The target is the Immunity protein 35 domain-containing protein from Agromyces.

Target sequence: MLTLDEARAAFDRYAAREPLLIEGTLYVHRWYEDDSDYLPVWGAREFYVDDDHSYARWDQRVVFIDKRTGEVRLEFMPDHLDKIDAMTPVDERR

Starting nanobody binder, numbered sequentially along the chain: EVQLVESGGGVVQPGRSLRLSCAASGFTFSSYWMHWVRQAPGKGLEWIGNIATDGTTRYNPSLKSLVTISRDDSTNTLYLQMNSLRAEDTAIYYCAREGSVNTAVRGVLDYWGKGTLVTVSS

Predicted complex (target, then binder):
Amino acid sequence: MLTLDEARAAFDRYAAREPLLIEGTLYVHRWYEDDSDYLPVWGAREFYVDDDHSYARWDQRVVFIDKRTGEVRLEFMPDHLDKIDAMTPVDERR
Amino acid sequence: EVQLVESGGGVVQPGRSLRLSCAASGFTFSSYWMHWVRQAPGKGLEWIGNIATDGTTRYNPSLKSLVTISRDDSTNTLYLQMNSLRAEDTAIYYCAREGSVNTAVRGVLDYWGKGTLVTVSS
Repeated sequence: MLTLDEARAAFDRYAAREPLLIEGTLYVHRWYEDDSDYLPVWGAREFYVDDDHSYARWDQRVVFIDKRTGEVRLEFMPDHLDKIDAMTPVDERR
Repeated sequence: EVQLVESGGGVVQPGRSLRLSCAASGFTFSSYWMHWVRQAPGKGLEWIGNIATDGTTRYNPSLKSLVTISRDDSTNTLYLQMNSLRAEDTAIYYCAREGSVNTAVRGVLDYWGKGTLVTVSS
């Protein structure tokens, strides 16, 4: 199973290759998980840190990272809302 | 299923006022932050403002004097009041739901309406 640090590295490699369509500065605010996947909460630092809500994301995309394989999947968020609502925050103090 | 339907658009003369409505269904409207966003012809999306579940509003500073956002949780309706309309306010106006603050969809506008066209023309 991937550790959170391995998932962070996987997301960073993915983001380096793929154009994530955001306004502002790419930032990962928190991490969520379920039994199968990690889910980074990503978007603009301006939204999460500076409280500038004009930087909310418009693209309806979510990224899942498979805990067994490290595969990064870009998905259409509305198709997965039940899964996402059931996920829980990761303890990031490690 | 989540649905957001905007209405109230049309052709208006400069200097007039217009109120747009957004009818929400398929979710607990009172539990979600709601946004208004517009797109002028040939331009990118422009954030107008939002309204929190407790009624607190935030606005794009360039539009703050011209717009007011309100919500009526008893009728599941979001409103945008626009005053002193100008030609540059011609746009498609969208309402959008922000994903729950308790989940990984916070900060993402996860459902959008189809938009309603406002044309400001003399």

All structures and binding effects here come from computation, not from measurement.

The predicted effect of H35W+V105L on binding, judged against the starting design, is a large reduction. In the binder's CDR1, His35 only grazes target His53 and Ala56, whereas tryptophan presses against both and against Phe47. In CDR3, Leu105 keeps valine's contacts with target Met77 and Ile84. Binder Leu109 loses target Ala56, so the bulky indole may be crowding its neighbours, although this design cannot separate the mutations. The starting design remains the incumbent, the best so far.

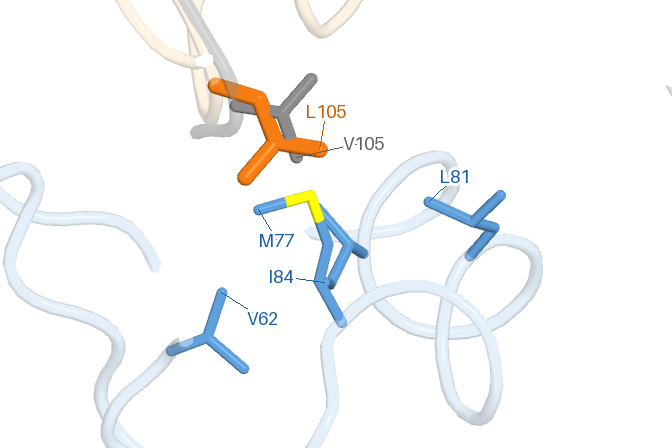
V105L beside target Met77 and Ile84, with the old side chain in gray, the new one in orange and target residues in blue. In every panel, a dashed line is a polar contact in that particular model; the discussion ignores those that don't recur across predictions.

The N102D+T103S variant is predicted to engage the target more strongly than the incumbent. Both CDR3 positions merely skim target Tyr32, before and after, and the main changes lie elsewhere. Binder Glu98 now rests against target Phe47 and hydrogen-bonds to His53, which loses its contacts with binder Trp47 and Asn50. Binder Arg58 moves its salt bridge from target Asp51 to Asp52. The benefit therefore seems indirect, and both mutations are carried forward.

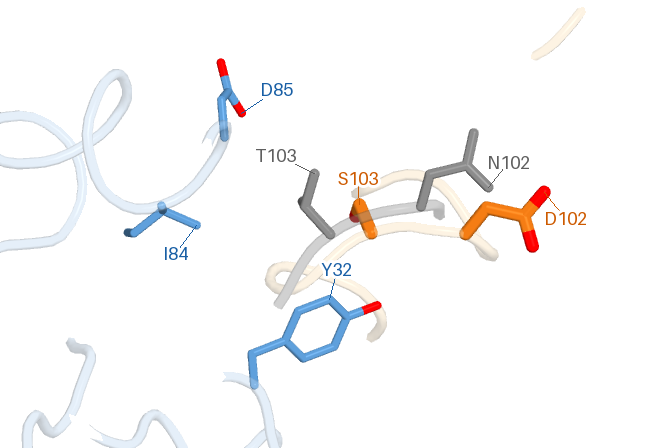
N102D+T103S with target Tyr32, Ile84 and Asp85.

According to the prediction, S103P makes the binder much worse at holding the target. Proline, like serine, makes little direct contact, but it restricts the backbone and may reshape the loop. Binder Arg106 loses its hydrogen bond to target His29 and its packing against His29 and Tyr48, while binder Asp102 comes close to the like charge of target Asp85.

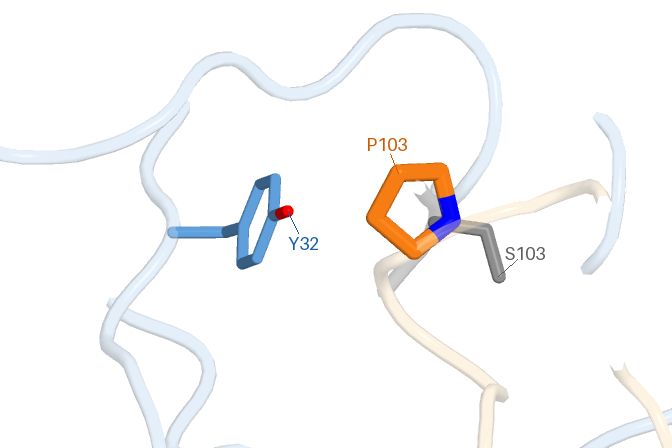
S103P next to target Tyr32.

The binder is altered by R106L+G107Y, and its predicted grip is greatly loosened. In the incumbent's CDR3, Arg106 engages target His29 and Tyr48, and Gly107 pairs backbone to backbone with target Arg57. Leucine cannot make side-chain hydrogen bonds, and tyrosine may not fit where glycine lies so close. The variant cannot be placed reliably on the target, so both explanations remain inferences.

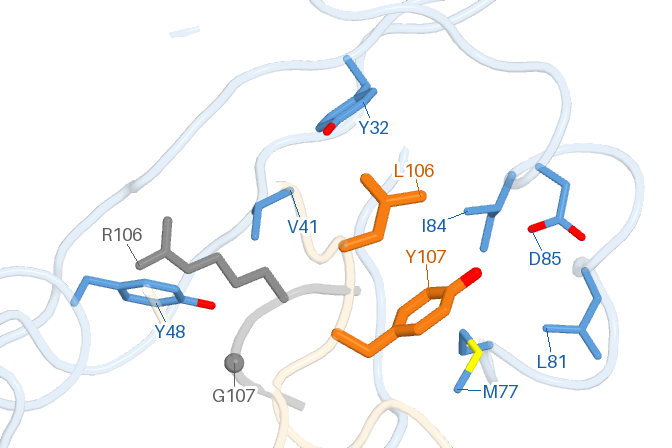
R106L+G107Y with target residues including Tyr32, Tyr48 and Met77.

V105I in the binder is computed to weaken binding sharply. Valine touches target Met77; isoleucine keeps that contact and reaches Ile84 too, while binder Arg106 picks up target Phe47. Extra hydrophobic contact would ordinarily look helpful, and these contacts do not explain the loss.

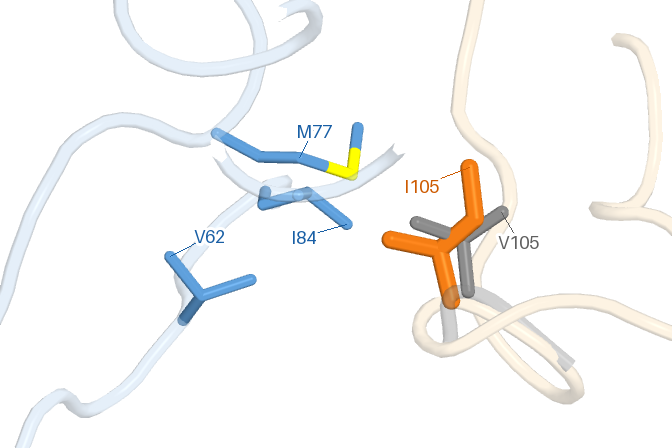
V105I among target Val62, Met77 and Ile84.

With W33S, the binder is expected to bind far less avidly. Trp33 in its CDR1 lies against target His53, offering the imidazole a broad aromatic surface. Serine makes no lasting contact with the target, presumably because it is too short to cover that ring.

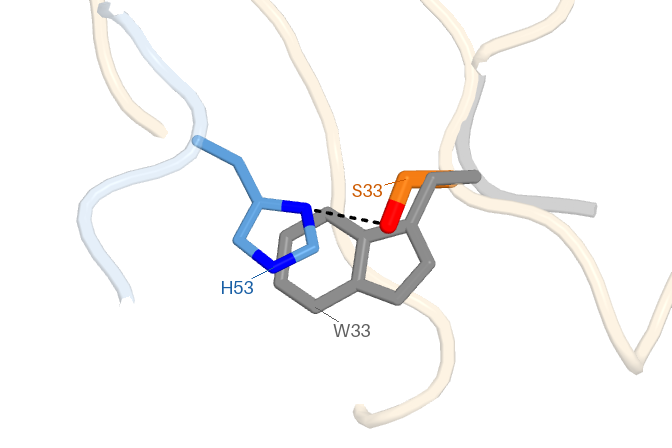
W33S beside target His53.

Judged against the incumbent, the modelled effect of W33Y+R58Y is a reduction in binding. Binder Tyr33 preserves the aromatic contact with target His53. In CDR2, however, Tyr58 gives up arginine's salt bridge to target Asp52 and finds no steady partner. The lost charge pair is a plausible cause, though the smaller ring at position 33 may also contribute.

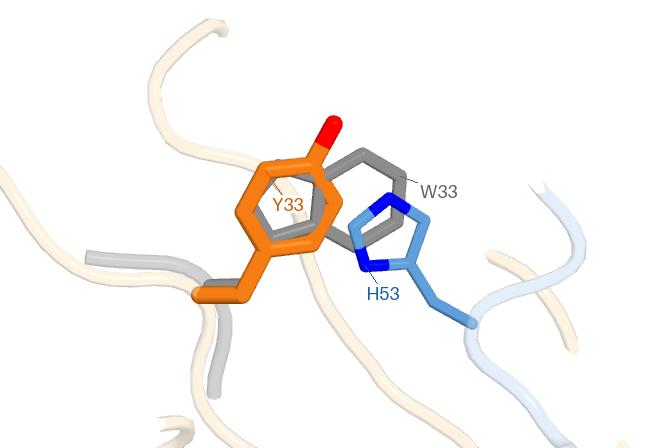
W33Y beside target His53.

The E98W variant engages the target far less strongly in the prediction. Glu98, in the binder's CDR3, fits against target Phe47 and His53 and hydrogen-bonds to the histidine. Tryptophan removes the acceptor and adds considerable bulk. Either could matter, but no dependable bound arrangement emerges to show which.

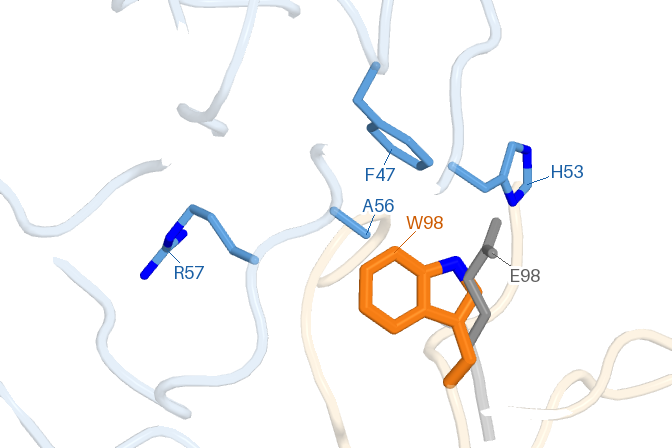
E98W with target Phe47, His53, Ala56 and Arg57.

By the computation, H35N+L109I leaves the binder much worse at holding the target. Binder His35 makes only glancing contact, but Leu109 in CDR3 leans on target Trp58 and shares a backbone hydrogen bond with Arg57. Isoleucine could fit this spot poorly, or asparagine could alter the support beside it. With the variant's placement uncertain, neither can be singled out.

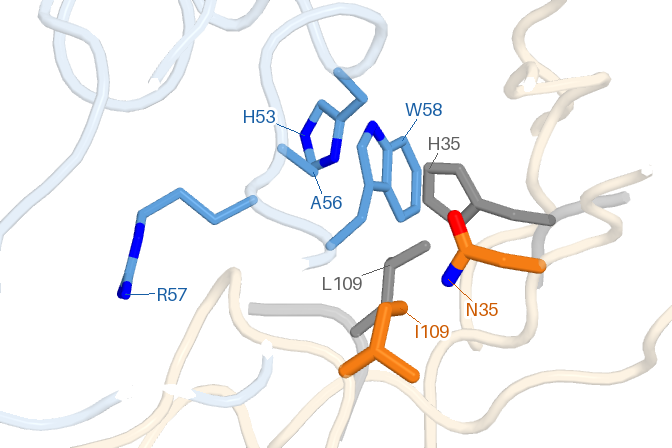
H35N+L109I near target His53, Ala56, Arg57 and Trp58.

When the binder is altered by L109V, its predicted grip stays about as it was. Valine retains both the backbone bond to target Arg57 and the contact with Trp58. Binder His35, Val37 and Ala96 now meet that tryptophan as binder Leu45 leaves it, which may compensate for the shorter side chain. Branching near the backbone thus appears tolerable here, but without a gain the incumbent keeps leucine.

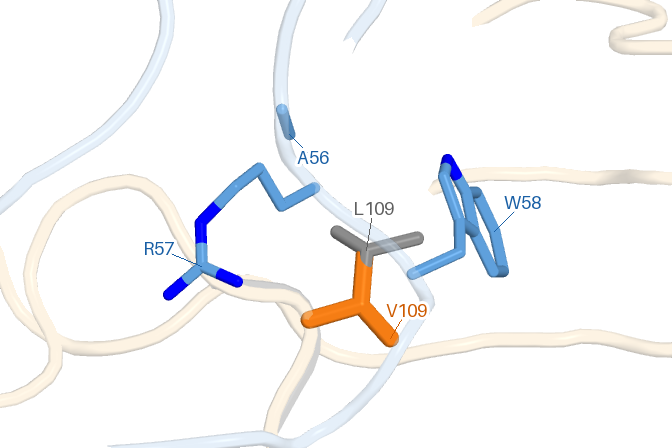
L109V with target Ala56, Arg57 and Trp58.

S103Q in the binder greatly weakens predicted binding. Glutamine brushes target Tyr32 just as lightly as serine does. Further along the loop, binder Arg106 stops packing against target His29 and meets Phe47, and binder Val108 gains target Arg57. These shifts resemble those seen with proline, suggesting that position 103 acts through loop shape.

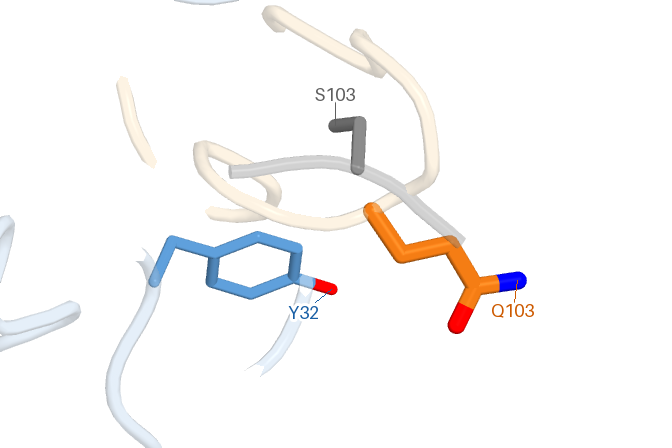
S103Q next to target Tyr32.

With S103Y+A104G, the modelled binder binds the target much less avidly. Its Ala104 had rested on target Tyr32; now both mutated residues leave that ring and make only faint contact around target Leu81, Ile84 and Asp85. Binder Arg106 again loses its packing against target His29. A bulky residue beside a flexible glycine may let the loop settle differently.

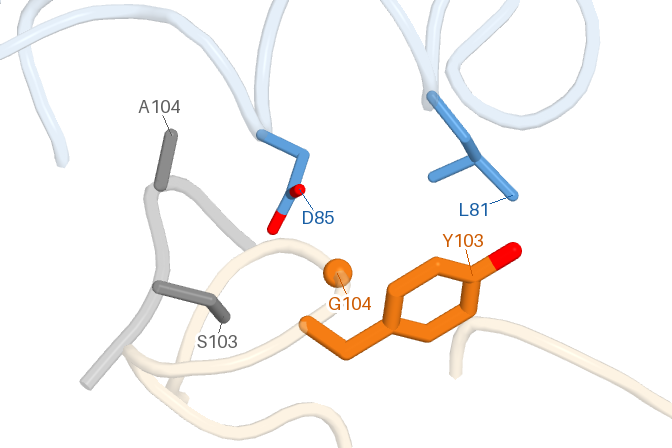
S103Y+A104G near target Leu81 and Asp85, with the old binder superimposed on the new pose.

The computed effect of Y111S, relative to the incumbent, is roughly neutral. Tyr111, at the end of the binder's CDR3, contacts target Leu81, whereas serine only just reaches target Gln60. Binder Asp110 gains a backbone hydrogen bond to that glutamine. Either the ring contributes little or the new bond offsets its loss, and the mutation is not kept.

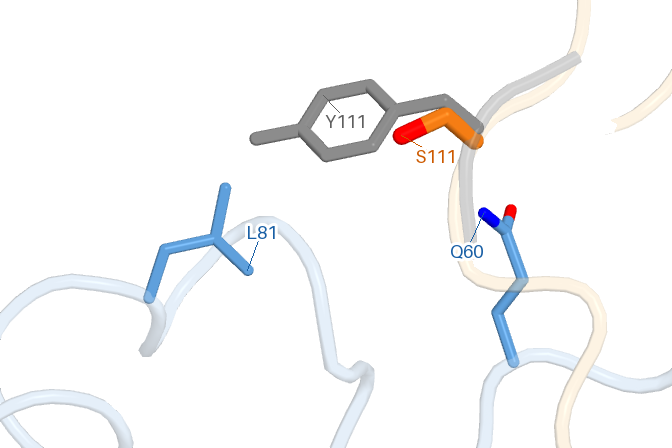
Y111S with target Gln60 and Leu81.

The A52S+V101D variant is predicted to engage the target more strongly than the incumbent. Neither binder position, 52 in CDR2 or 101 in CDR3, has a steady target contact before or after. What appears is a hydrogen bond from binder Asn50 to the backbone of target His53. The more polar side chains may favor a useful loop arrangement, but their separate roles are unknown. Both enter the incumbent.

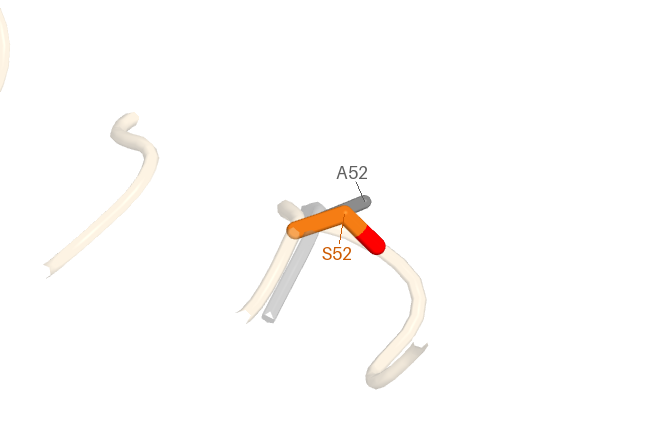
A52S, with no target residue close enough to be drawn.

According to the prediction, W33M+E98D makes the binder far worse at holding the target. Both original side chains contact target His53. Methionine replaces a flat ring with a flexible chain, and aspartate keeps glutamate's charge but shortens its reach. The complex is too uncertain to read new contacts from, though a poorer fit around the histidine is a reasonable inference.

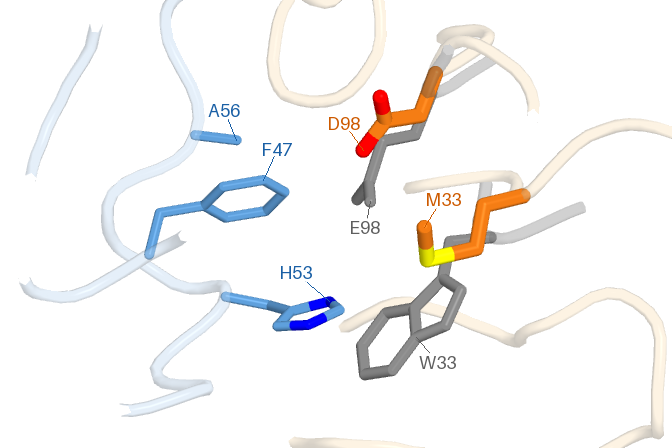
W33M+E98D with target Phe47, His53 and Ala56.

Altering the binder by E98L+V108L loosens its modelled grip considerably. Leu98 touches target His53 and Ala56 but lacks glutamate's hydrogen bond and its contact with Phe47. Binder Leu108 extends valine's contact with target Met77 to Arg57 and Gln60. Meanwhile, binder Asn50 and Arg58 lose their polar links to target His53 and Asp52. The added packing apparently cannot pay for the disrupted polar network.

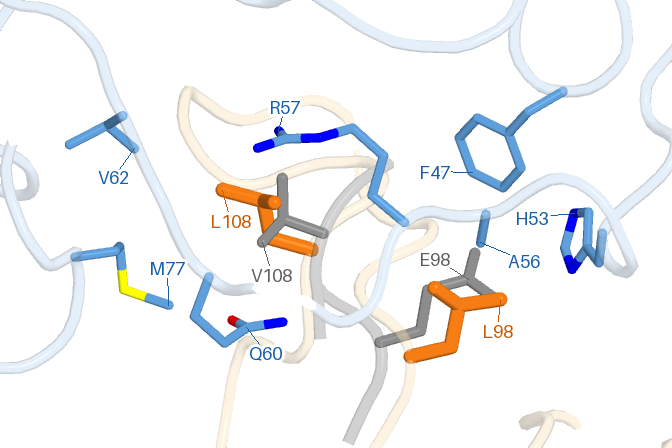
E98L+V108L with target residues including Phe47, His53, Gln60 and Met77.

V105L in the binder strengthens predicted binding and joins the incumbent. Where valine touches only target Met77, leucine spans Met77 and Ile84, although binder Val108 lets go of the methionine. Isoleucine reached the same pair and fared badly, so side-chain shape probably matters more than hydrophobicity alone. The result also points to H35W as the liability in the first design, with the caution that the surrounding sequence has since changed.

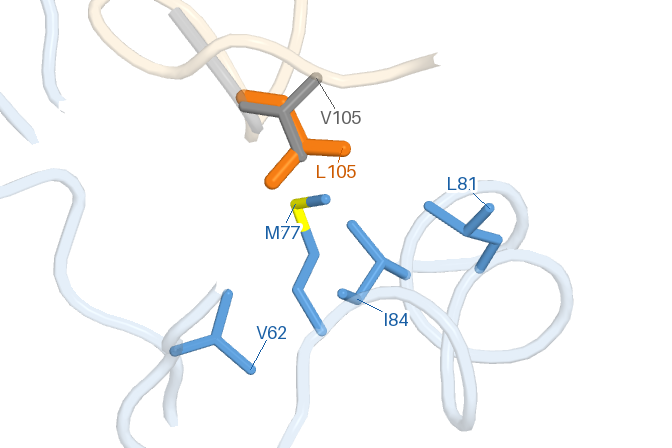
V105L among target Val62, Met77, Leu81 and Ile84.

With A104F, the binder is expected to bind far less avidly. Phenylalanine keeps alanine's contact with target Tyr32 and adds Ile84, but binder Leu105 loses that same isoleucine. Binder Arg106 also gives up both its hydrogen bond and its packing with target His29. The large ring seems to gain its place at its neighbours' expense.

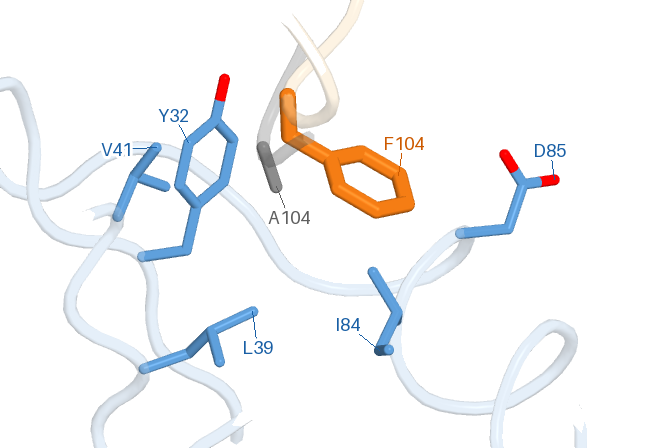
A104F with target Tyr32, Leu39, Val41, Ile84 and Asp85.

The best design overall carries A52S+V101D+N102D+T103S+V105L. It is predicted to bind far better than the starting design, and its interface is modelled with confidence.

Final sequence: EVQLVESGGGVVQPGRSLRLSCAASGFTFSSYWMHWVRQAPGKGLEWIGNISTDGTTRYNPSLKSLVTISRDDSTNTLYLQMNSLRAEDTAIYYCAREGSDDSALRGVLDYWGKGTLVTVSS

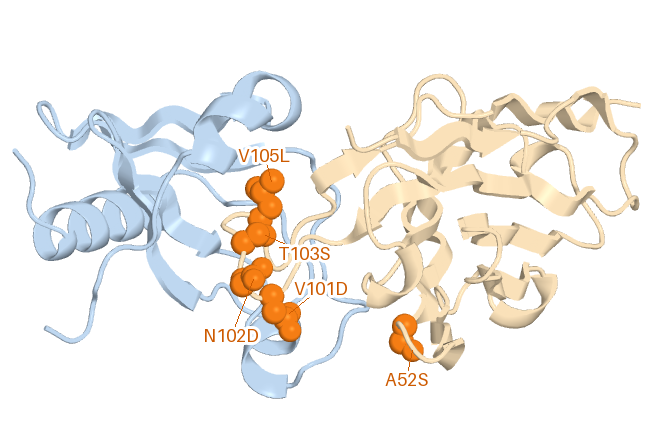
The whole final complex, with the target in pale blue, the binder in pale orange and the side chains that differ from the start as orange spheres.

The predictions favor a binder that surrounds target His53 with aromatic and polar partners. On the binder, this means a broad ring at Trp33, a carboxylate with the reach of Glu98, and Asn50 bonding to the histidine's backbone, with Arg58 nearby to pair with target Asp52. They also favor keeping the backbones of binder Gly107 and Leu109 against target Arg57, while binder Leu45, Trp47, Leu109 and Trp112 enclose target Trp58. Valine serves about as well at binder position 109, as does serine at 111.

In the middle of CDR3, the preferred binder has a small Ser103, Ala104 against target Tyr32, Leu105 across target Met77 and Ile84, and Arg106 engaging target His29 and Tyr48. Serine at binder position 52 and aspartates at 101 and 102 belong to favorable pairs of mutations whose benefit seems mostly indirect. The predictions argue against proline or long side chains at 103, a large ring at 104, isoleucine at 105, tryptophan at 98 and probably at 35, and extra packing bought at the cost of the polar contacts around target His53 and His29.